Engineer: The surface this antibody Fv covers is a mostly helical patch on a CdiI immunity protein domain-containing protein.

The target sequence is MTNKEIETLDLFIYRTSMWINPIDKNTITSFIHGFEAGTDKKSFTSLLKDYLESEHNINGSNQGWPNQVLLYAQKNELSWSNAFLELGITIISKLKTVANNELS

The starting binder is VH: EVQLQQSGPGLVKPSQTLSLTCAISGDSISKDLTEWNWIRQSPSRGLEWLGRTYSFNGWKNDYAVSVKSRITINPDTSKNQFSLQLNSVTPEDTAVYYCAREVIKLEGGRLYFALDVWGQGTMVTVSS VL: QAVVTQPASVSGSPGQSITISCTGTSSRLLAFEPISWYQQHPGKAPKLIIYEGNIRASGISYRFSGSKSGNTASLTISGLQAEDEANYYCSSDTNYISFGGGTKVTVL

The predicted pose of the binder on its target:
């Protein structure tokens, strides 16, 4: 992902109401899918899926990453949107680490 | 130099509307990546964020859940000011009210959030 | 609404170093959140001293430093002086701002 793409997702996570209203599963999912349709790779959702599989044993299915977030939310007693935002902070941090290594 | 100057009455009767204004000098209320906040402080609750207004493809507001049903924050671009209105006040709304500028910076993959300029404060007492 | 907690008071003698902690109420809240620190003298507005966990605001003495580790952010004041006697607040800002309860610093 480019630095500009990472910055946009970073601002989305920390100022979600700048981009969508209301803040819920449908509006968040639509934003992420629309955002990634404009990029060469689906780096954010790919890393999110891999993270949930490796660290939380929440495997992907034909229902896609929004269902993996739902299972994480249920496991942790969170709303879907709060689960997404919590996971988003972690994934953005990982994307920044990958970007820094590529610059070196 | 950016300065925030507050104005408004210091005494409000219960059930009435608290109304304050924050005038901005040295900056534009419409500046990108800049948010205009209201915060209050009382001995019982300490510092409490109430809400913000900002321009991002139109004017937007975020409000604290605790006051969301009673609060309105409006920009006035012609006067370079923003206001606070809090309806149906009770003595629990007695506090020092502050306006504050928040800057958002996007540099080197890092977000910065800073309430870097504060108004002088307005003591508001809600009493009969 | 506080999602962060601070000790009520910290004291030190002139010339000493003191540290004020800011701890998230959930183990996950502070690891990646923007954290800021504010100083407030009696009768005055808060003043920004540290943002993004460790960056000093313009004009702030190098005696003030910030750090973050896990669920805890820390403000350290080295070379403690009488003028450092004030209340200190941490804040987090993810979609909304939450302030800690404040820490009164007393210089003995």
């Amino acid at each position: 992902m480019t630095n500009k793409e990472i910055e946009t997702l970073d601002l989305f996570i920390y100022r979600t109401s700048m981009w969508i209203n209301p803040i819920d599963k449908n509006t968040i999912t639509s934003f992420i899918h629309g955002f990634e349709a404009g990029t060469d790779k689906k780096s954010f959702t790919s890393l999110l899926k891999d993270y949930l599989e490796s660290e939380h044993n929440i495997n992907g299915s034909n229902q896609g990453w929004p269902n993996q977030v739902l299972l994480y939310a249920q496991k942790n007693e969170l709303s879907w949107s709060n689960a997404f935002l919590e996971l988003g902070i972690t994934i953005i941090s990982k994307l920044k680490t990958v970007a820094n290594n590529e610059l070196s | 130099e950016v300065q925030l100057q507050q104005s408004g009455p210091g005494l409000v009767k219960p059930s009435q509307t608290l109304s304050l204004t924050c005038a901005i000098s040295g900056d534009s209320i419409s500046k990108d990546l800049t948010e205009w906040n209201w915060i209050r402080q009382s001995p019982s609750r300490g510092l409490e964020w109430l809400g913000r207004t900002y321009s991002f493809n139109g004017w937007k507001n975020d409000y604290a859940v605790s006051v969301k049903s009673r609060i309105t924050i409006n920009p006035d671009t012609s006067k370079n000011q923003f206001s606070l209105q809090l309806n149906s006040v009770t003595p629990e709304d007695t506090a020092v009210y502050y306006c504050a500028r928040e800057v958002i910076k996007l540099e080197g993959g890092r977000l910065y959030f800073a309430l870097d300029v504060w108004g002088q404060g307005t003591m508001v007492t809600v009493s009969s | 609404q506080a999602v962060v907690t601070q000790p009520a008071s910290v004291s030190g003698s002139p010339g000493q170093s003191i540290t004020i902690s800011c701890t998230g109420t959930s183990s996950r809240l502070l690891a990646f959140e923007p954290i800021s620190w504010y100083q407030q003298h009696p009768g005055k507005a808060p003043k920004l001293i540290i943002y993004e966990g460790n960056i000093r605001a313009s004009g702030i003495s190098y005696r003030f430093s910030g750090s973050k580790s896990g669920n805890t952010a820390s403000l350290t004041i080295s070379g403690l002086q009488a003028e450092d006697e004030a209340n200190y607040y941490c804040s987090s800002d993810t979609n909304y701002i939450s302030f800690g309860g404040g820490t009164k610093v007393t210089v003995l």

How do they meet?

Analyst: Every structure and binding effect here is inferred by computation rather than observed. Numbering runs sequentially along each chain, not by an antibody scheme. Binder residues are marked heavy or light; the rest are the target's.

R15 forms salt bridges with heavy E35, heavy E102 and light D93. Its neighbour Y14 lies against heavy L111, heavy F113, light P34 and light T94. Heavy F56 covers M18 and W19, while light R28 pairs with E86.

Engineer: Is heavy R52V + heavy F56P + light F32Y worth synthesizing for tighter binding?

Analyst: No, it is predicted to bind far worse, so the start remains our reference, the best design so far. Originally, heavy R52 sits near R15, heavy F56 covers M18 and W19, and light F32 touches Y14, I89 and S93. The variant has no reliable pose. Proline might distort CDR-H2, but no edit can be singled out.

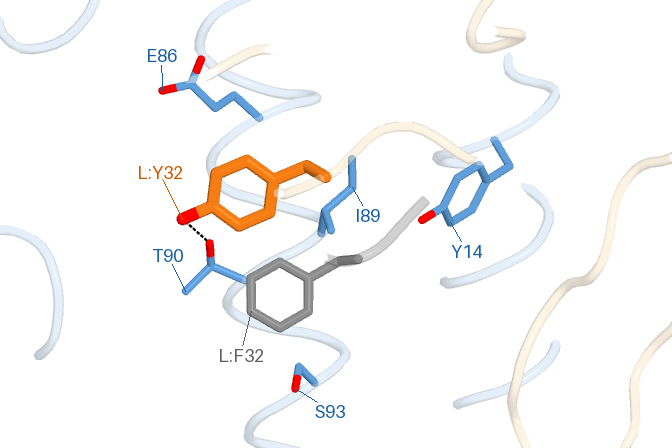
Light F32Y is shown with the old side chain gray, the new one orange, and target Y14, E86, I89, T90 and S93 blue. Each close-up shows one of several predicted models, with close polar atoms joined by dashes; only those that persist from model to model count as bonds in the text.

Engineer: How should heavy K60E + heavy F113W + light F32Y rank against the reference?

Analyst: Far below it in the predictions. The edits reverse the charge of a lysine that hydrogen-bonds to M18's backbone, enlarge the ring against Y14 and R15, and add a hydroxyl near I89. The new contacts are too uncertain to describe. Both rounds share light F32Y, but neither isolates it.

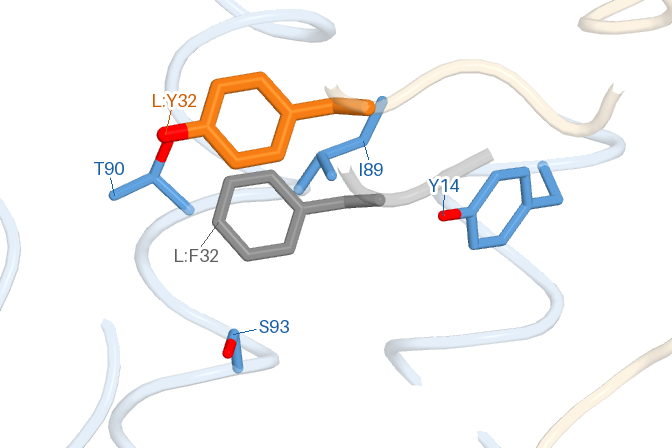
Light F32Y appears beside target Y14, I89, T90 and S93.

Engineer: Is heavy R52K going to bind worse?

Analyst: No, predicted binding is about equal. Either side chain puts a positive charge in CDR-H2 near R15, so any repulsion presumably persists.

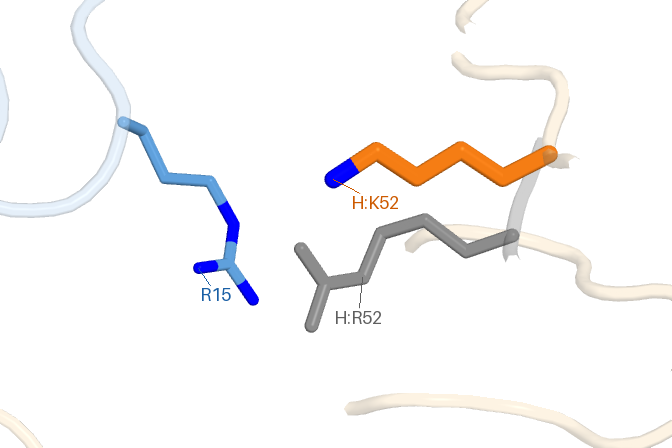
Heavy R52K is shown with target R15.

Engineer: Is heavy L33Y bad news for binding?

Analyst: Neither good nor bad, as modelled. This CDR-H1 leucine only grazes L11. Tyrosine rests against it more fully, without evident benefit.

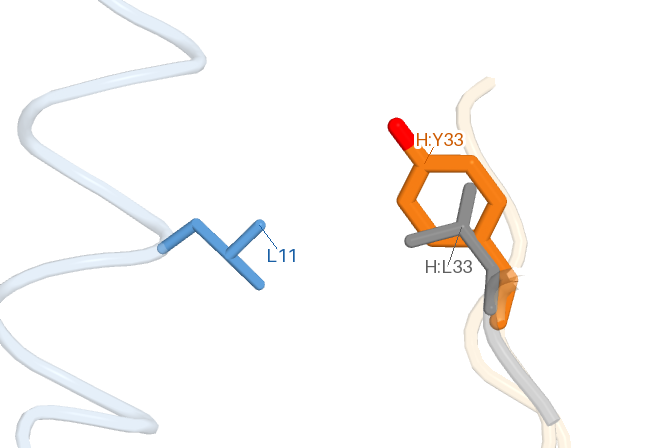
Heavy L33Y is shown with target L11.

Engineer: If light T94F were built, would it beat the reference?

Analyst: Most likely, yes: it is predicted to bind better and becomes the reference. In CDR-L3, threonine lies against Y14 alone, whereas phenylalanine also reaches I13, L85 and I89. Light F32 meanwhile loses its contacts. Covering that hydrophobic patch may help, though so might simply removing threonine.

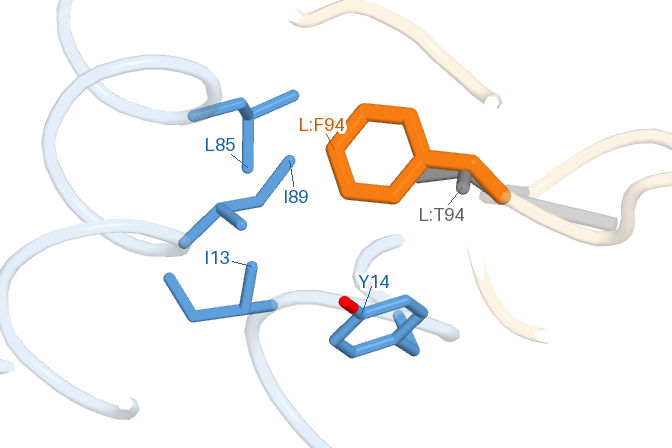
Light T94F appears among target I13, Y14, L85 and I89.

Engineer: Suppose heavy Y112W were present. Would the binder be poorer?

Analyst: No, it is expected to be about as good. Neither ring at this CDR-H3 position keeps contact with the target, which may explain the tolerance.

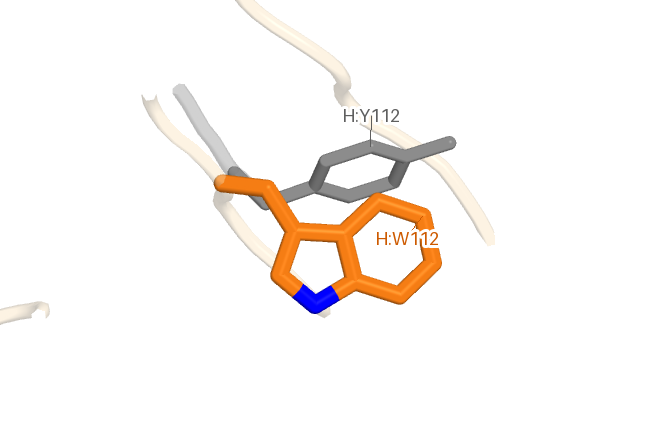
Heavy Y112W is shown with no target residue near enough to draw.

Engineer: Is heavy Y54F worth making for tighter binding?

Analyst: Probably not; computed binding looks unchanged. Removing the hydroxyl costs a hydrogen bond to M18's backbone, but the ring still rests on M18, suggesting that the bond is dispensable.

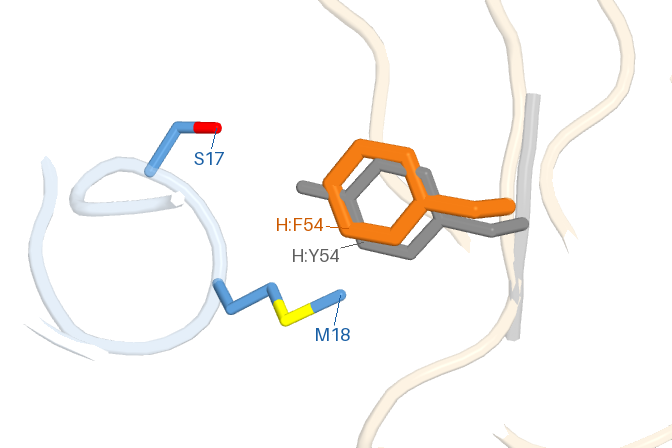
Heavy Y54F appears beside target S17 and M18.

Engineer: Where should heavy E102W rank?

Analyst: Far below the reference in predicted binding. This CDR-H3 glutamate forms a salt bridge with R15, whereas tryptophan merely lies against it. Heavy F113 also loses contact with R15. The likely cost is lost charge pairing, perhaps compounded by bulk.

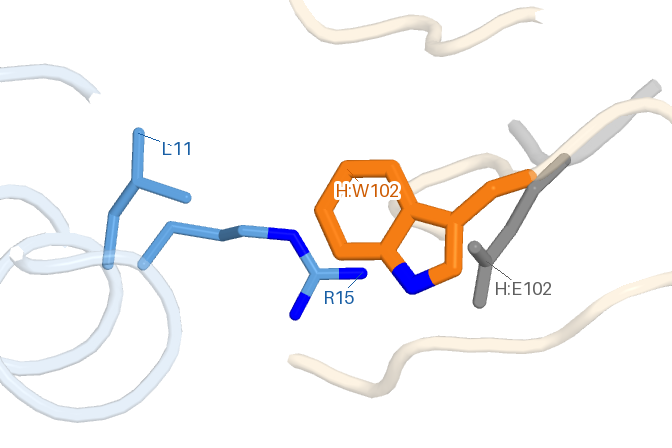
Heavy E102W is shown with target L11 and R15.

Engineer: Will heavy Y54F + light L30G + light F94G bind worse?

Analyst: No, about equally by prediction, so the reference keeps light F94. Heavy F54 retains M18 packing without the hydrogen bond, and light G30 gives up a faint touch on E86. Light G94 trades the hydrophobic patch for a backbone hydrogen bond to R15. That bond may compensate; in this combination, the ring seems optional.

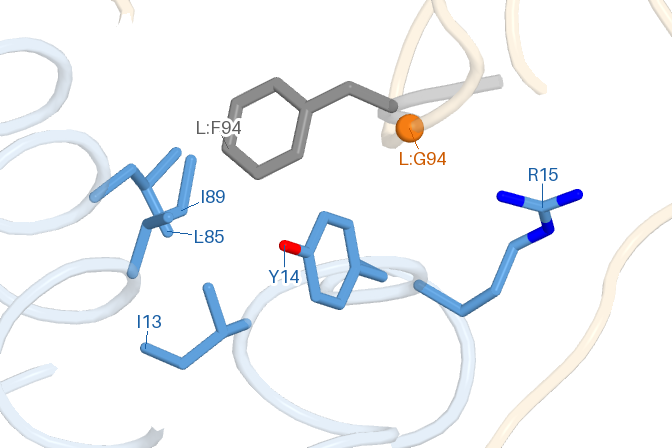
Light F94G appears among target I13, Y14, R15, L85 and I89.

Engineer: Would light F32L be bad news?

Analyst: No, the modelled effect is neutral. In the reference, this CDR-L1 phenylalanine has no lasting contact. Leucine meets I89 and T90 and bonds to Y14 through its backbone, yet these additions bring no evident advantage.

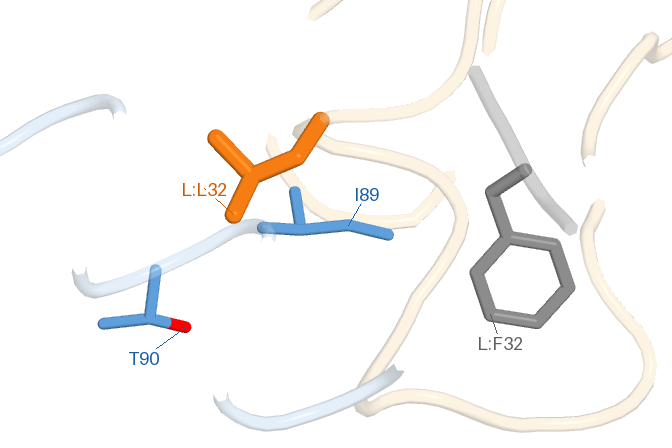
Light F32L is shown near target I89 and T90, with the old binder overlaid on the new pose.

Engineer: Would heavy T34V + heavy F113A + light N95Q, once built, beat the reference?

Analyst: Yes, it is predicted to, and all three edits carry forward. Heavy position 34 has no stable contact before or after. Heavy A113 keeps Y14 but releases R15. Light Q95 preserves asparagine's bonds to the backbone of I13, Y14 and T16, adding another bond to T16 and packing against L85.

Elsewhere, heavy E102 and heavy I104 gain contacts with Y14, and the backbone of heavy E107 bonds to E7. Glutamine's reach may help, or alanine may let CDR-H3 settle, but the credit cannot be divided.

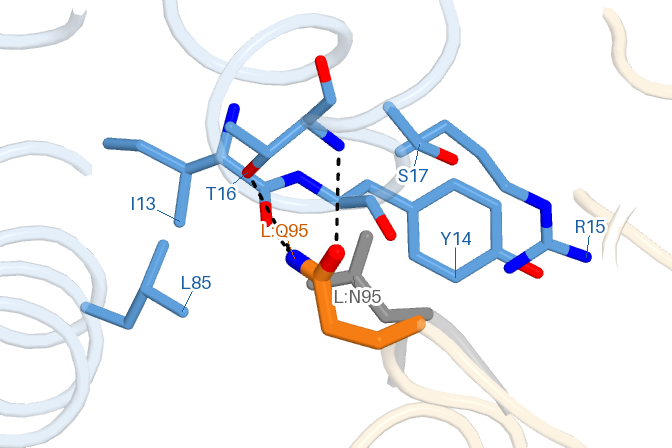
Light N95Q appears beside target I13 through S17 and L85.

Engineer: Suppose light F32L were added now. Would binding be poorer?

Analyst: No, it is computed to be about as good. Leucine again reaches I89 and T90 where phenylalanine has no firm contact, while light R28 loses a hydrogen bond to Y72. The changes may offset each other.

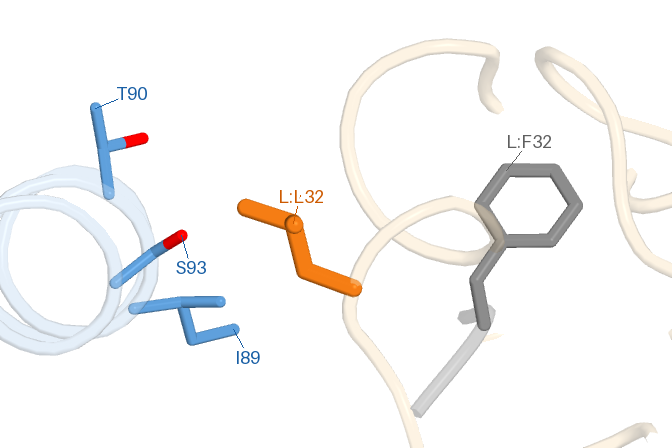
Light F32L is shown near target I89, T90 and S93, with the old binder overlaid on the new pose.

Engineer: For tighter binding, does heavy G109L merit synthesis?

Analyst: Probably not; predicted binding holds steady. Leucine keeps glycine's backbone bond to E7, adds one to K96, and lies against N3, I6 and K96. However, heavy E107 and heavy G108 lose their bonds to E7, and heavy E102 its bond to Y14. CDR-H3 seems to exchange one grip for another.

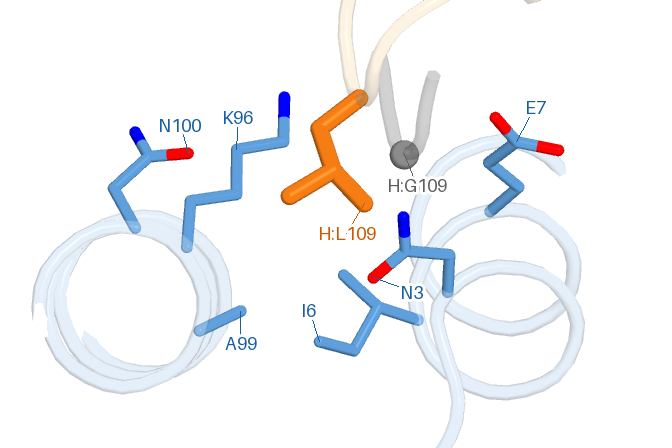
Heavy G109L appears with target N3, I6, E7 and K96.

Engineer: How does heavy L33F + heavy G109L + light L29I rank?

Analyst: Below the reference, as modelled. Heavy F33 only brushes L11, as leucine does. Heavy L109 gains N3, I6 and K96 but loses the E7 bond, and light I29 nearly lets go of E86. Heavy I104 also leaves L11. Since heavy G109L alone looks neutral, the other edits or the combination may be responsible.

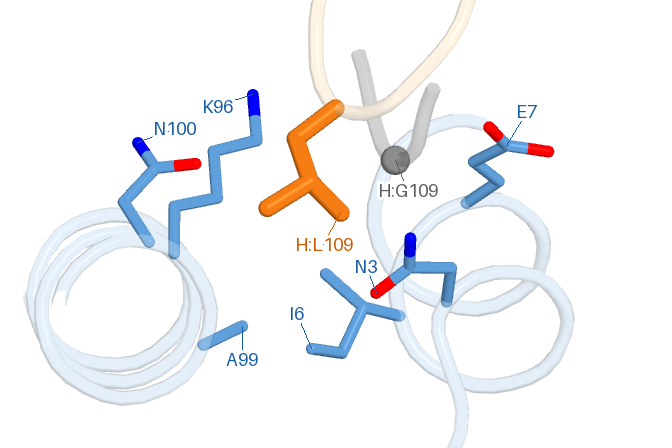
Heavy G109L is drawn among target N3, I6, E7 and K96.

Engineer: Is heavy L33F alone bad news?

Analyst: Yes, predicted binding is far worse. Phenylalanine contacts L11 more fully than leucine, but heavy I104 loses L11 and Y14, and heavy E102 loses its Y14 bond. The ring may unsettle CDR-H3. Tyrosine is tolerated here in the starting design, so the cost may depend on the surrounding loops rather than size alone.

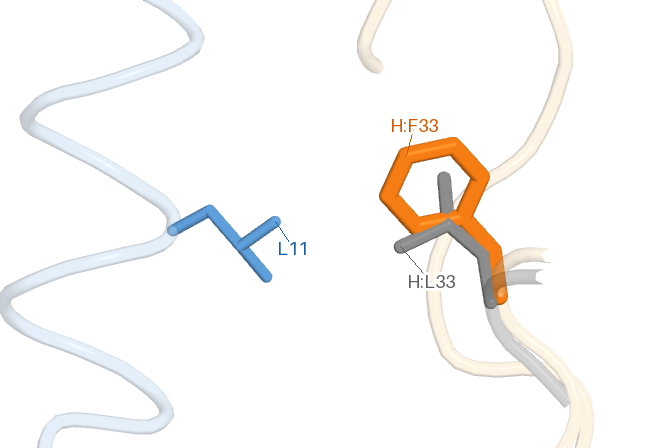
Heavy L33F is shown with target L11.

Engineer: If built, would heavy D32E + heavy G109L + light L29I beat the reference?

Analyst: Probably not; they are expected to be even. Neither acid at heavy position 32 holds the target. Heavy L109 again gains N3, I6 and K96 while its neighbours lose E7 bonds. Light I29 keeps E86 and adds I89, with no apparent net gain.

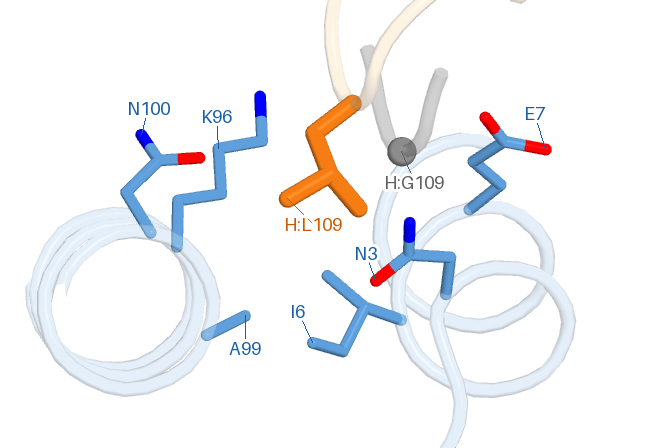
Heavy G109L appears near target N3, I6, E7 and K96.

Engineer: With heavy G109L + light L29I + light I55K, would the binder be poorer?

Analyst: No, about as good in the predictions. Heavy L109 packs as in the previous round, with its backbone bonding to K96 in place of E7. Light position 29 shifts from E86 to I89, and light position 55, in CDR-L2, has no steady contact either way. These look like even trades.

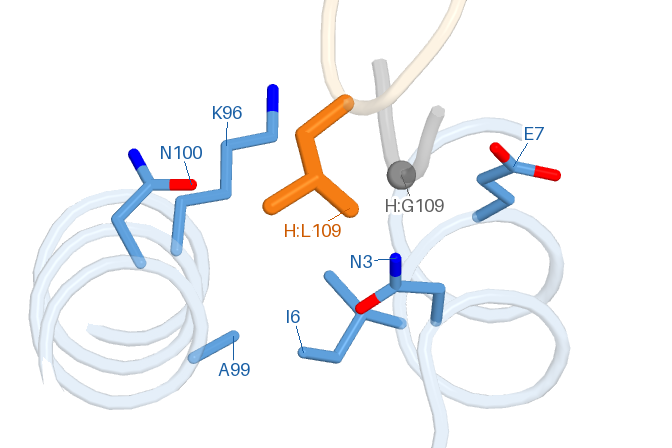
Heavy G109L is shown alongside target N3, I6, E7 and K96.

Engineer: Is heavy L33F + heavy E107K + light L29F worth synthesizing?

Analyst: No, it is predicted to bind worse. Heavy K107 loses the backbone bond and scarcely reaches E7, despite their opposite charges. Light F29 leaves E86 and only skims I89. The CDR-H3 contacts with L11 and Y14 that are lost with heavy L33F alone disappear again, making that edit a plausible contributor.

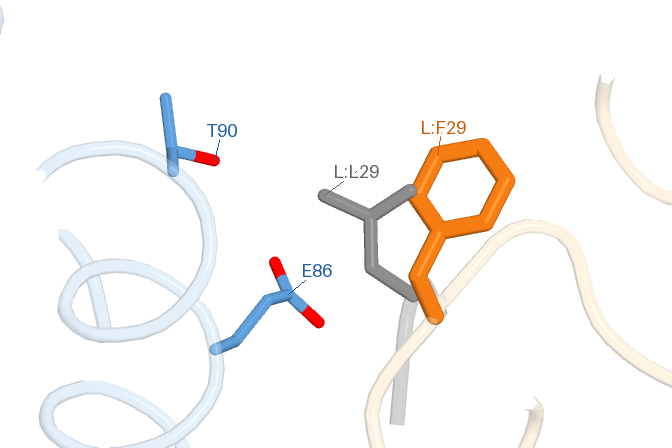
Light L29F appears beside target E86 and T90.

Engineer: Which design comes out best overall?

Analyst: The one carrying heavy T34V + heavy F113A + light T94F + light N95Q. It is predicted to bind far better than the start, with a confidently modelled interface.

Its sequence is VH: EVQLQQSGPGLVKPSQTLSLTCAISGDSISKDLVEWNWIRQSPSRGLEWLGRTYSFNGWKNDYAVSVKSRITINPDTSKNQFSLQLNSVTPEDTAVYYCAREVIKLEGGRLYAALDVWGQGTMVTVSS VL: QAVVTQPASVSGSPGQSITISCTGTSSRLLAFEPISWYQQHPGKAPKLIIYEGNIRASGISYRFSGSKSGNTASLTISGLQAEDEANYYCSSDFQYISFGGGTKVTVL

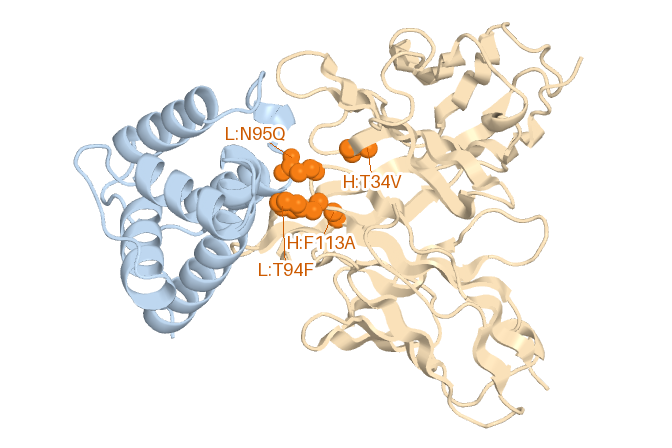
The whole complex shows the target in pale blue and the binder in pale orange, with side chains that differ from the start as orange spheres.

Engineer: What does this target want from a binder?

Analyst: The predictions favor acids around R15, at heavy E35, heavy E102 and light D93, though only heavy E102 is probed directly. Y14 sits among nonpolar side chains, including heavy I104, heavy L111, a small heavy A113 and light P34. Phenylalanine is favored over threonine at light position 94, beside I13, L85 and I89, although glycine matches it in one combination. An amide at light position 95 bonds to the target's backbone, with glutamine favored as part of a joint edit.

At the edges, the best model keeps aromatic rings at heavy positions 54 and 56 against M18, the backbone of heavy residues 107 to 109 against E7, and a positive light R28 against E86.

The predictions argue against trading heavy E102's charge for bulk, putting phenylalanine at heavy position 33, or using either combination containing light F32Y. Extra contacts from light L32 or heavy L109 bring no expected gain, so the favored course is to preserve the network around Y14 and R15.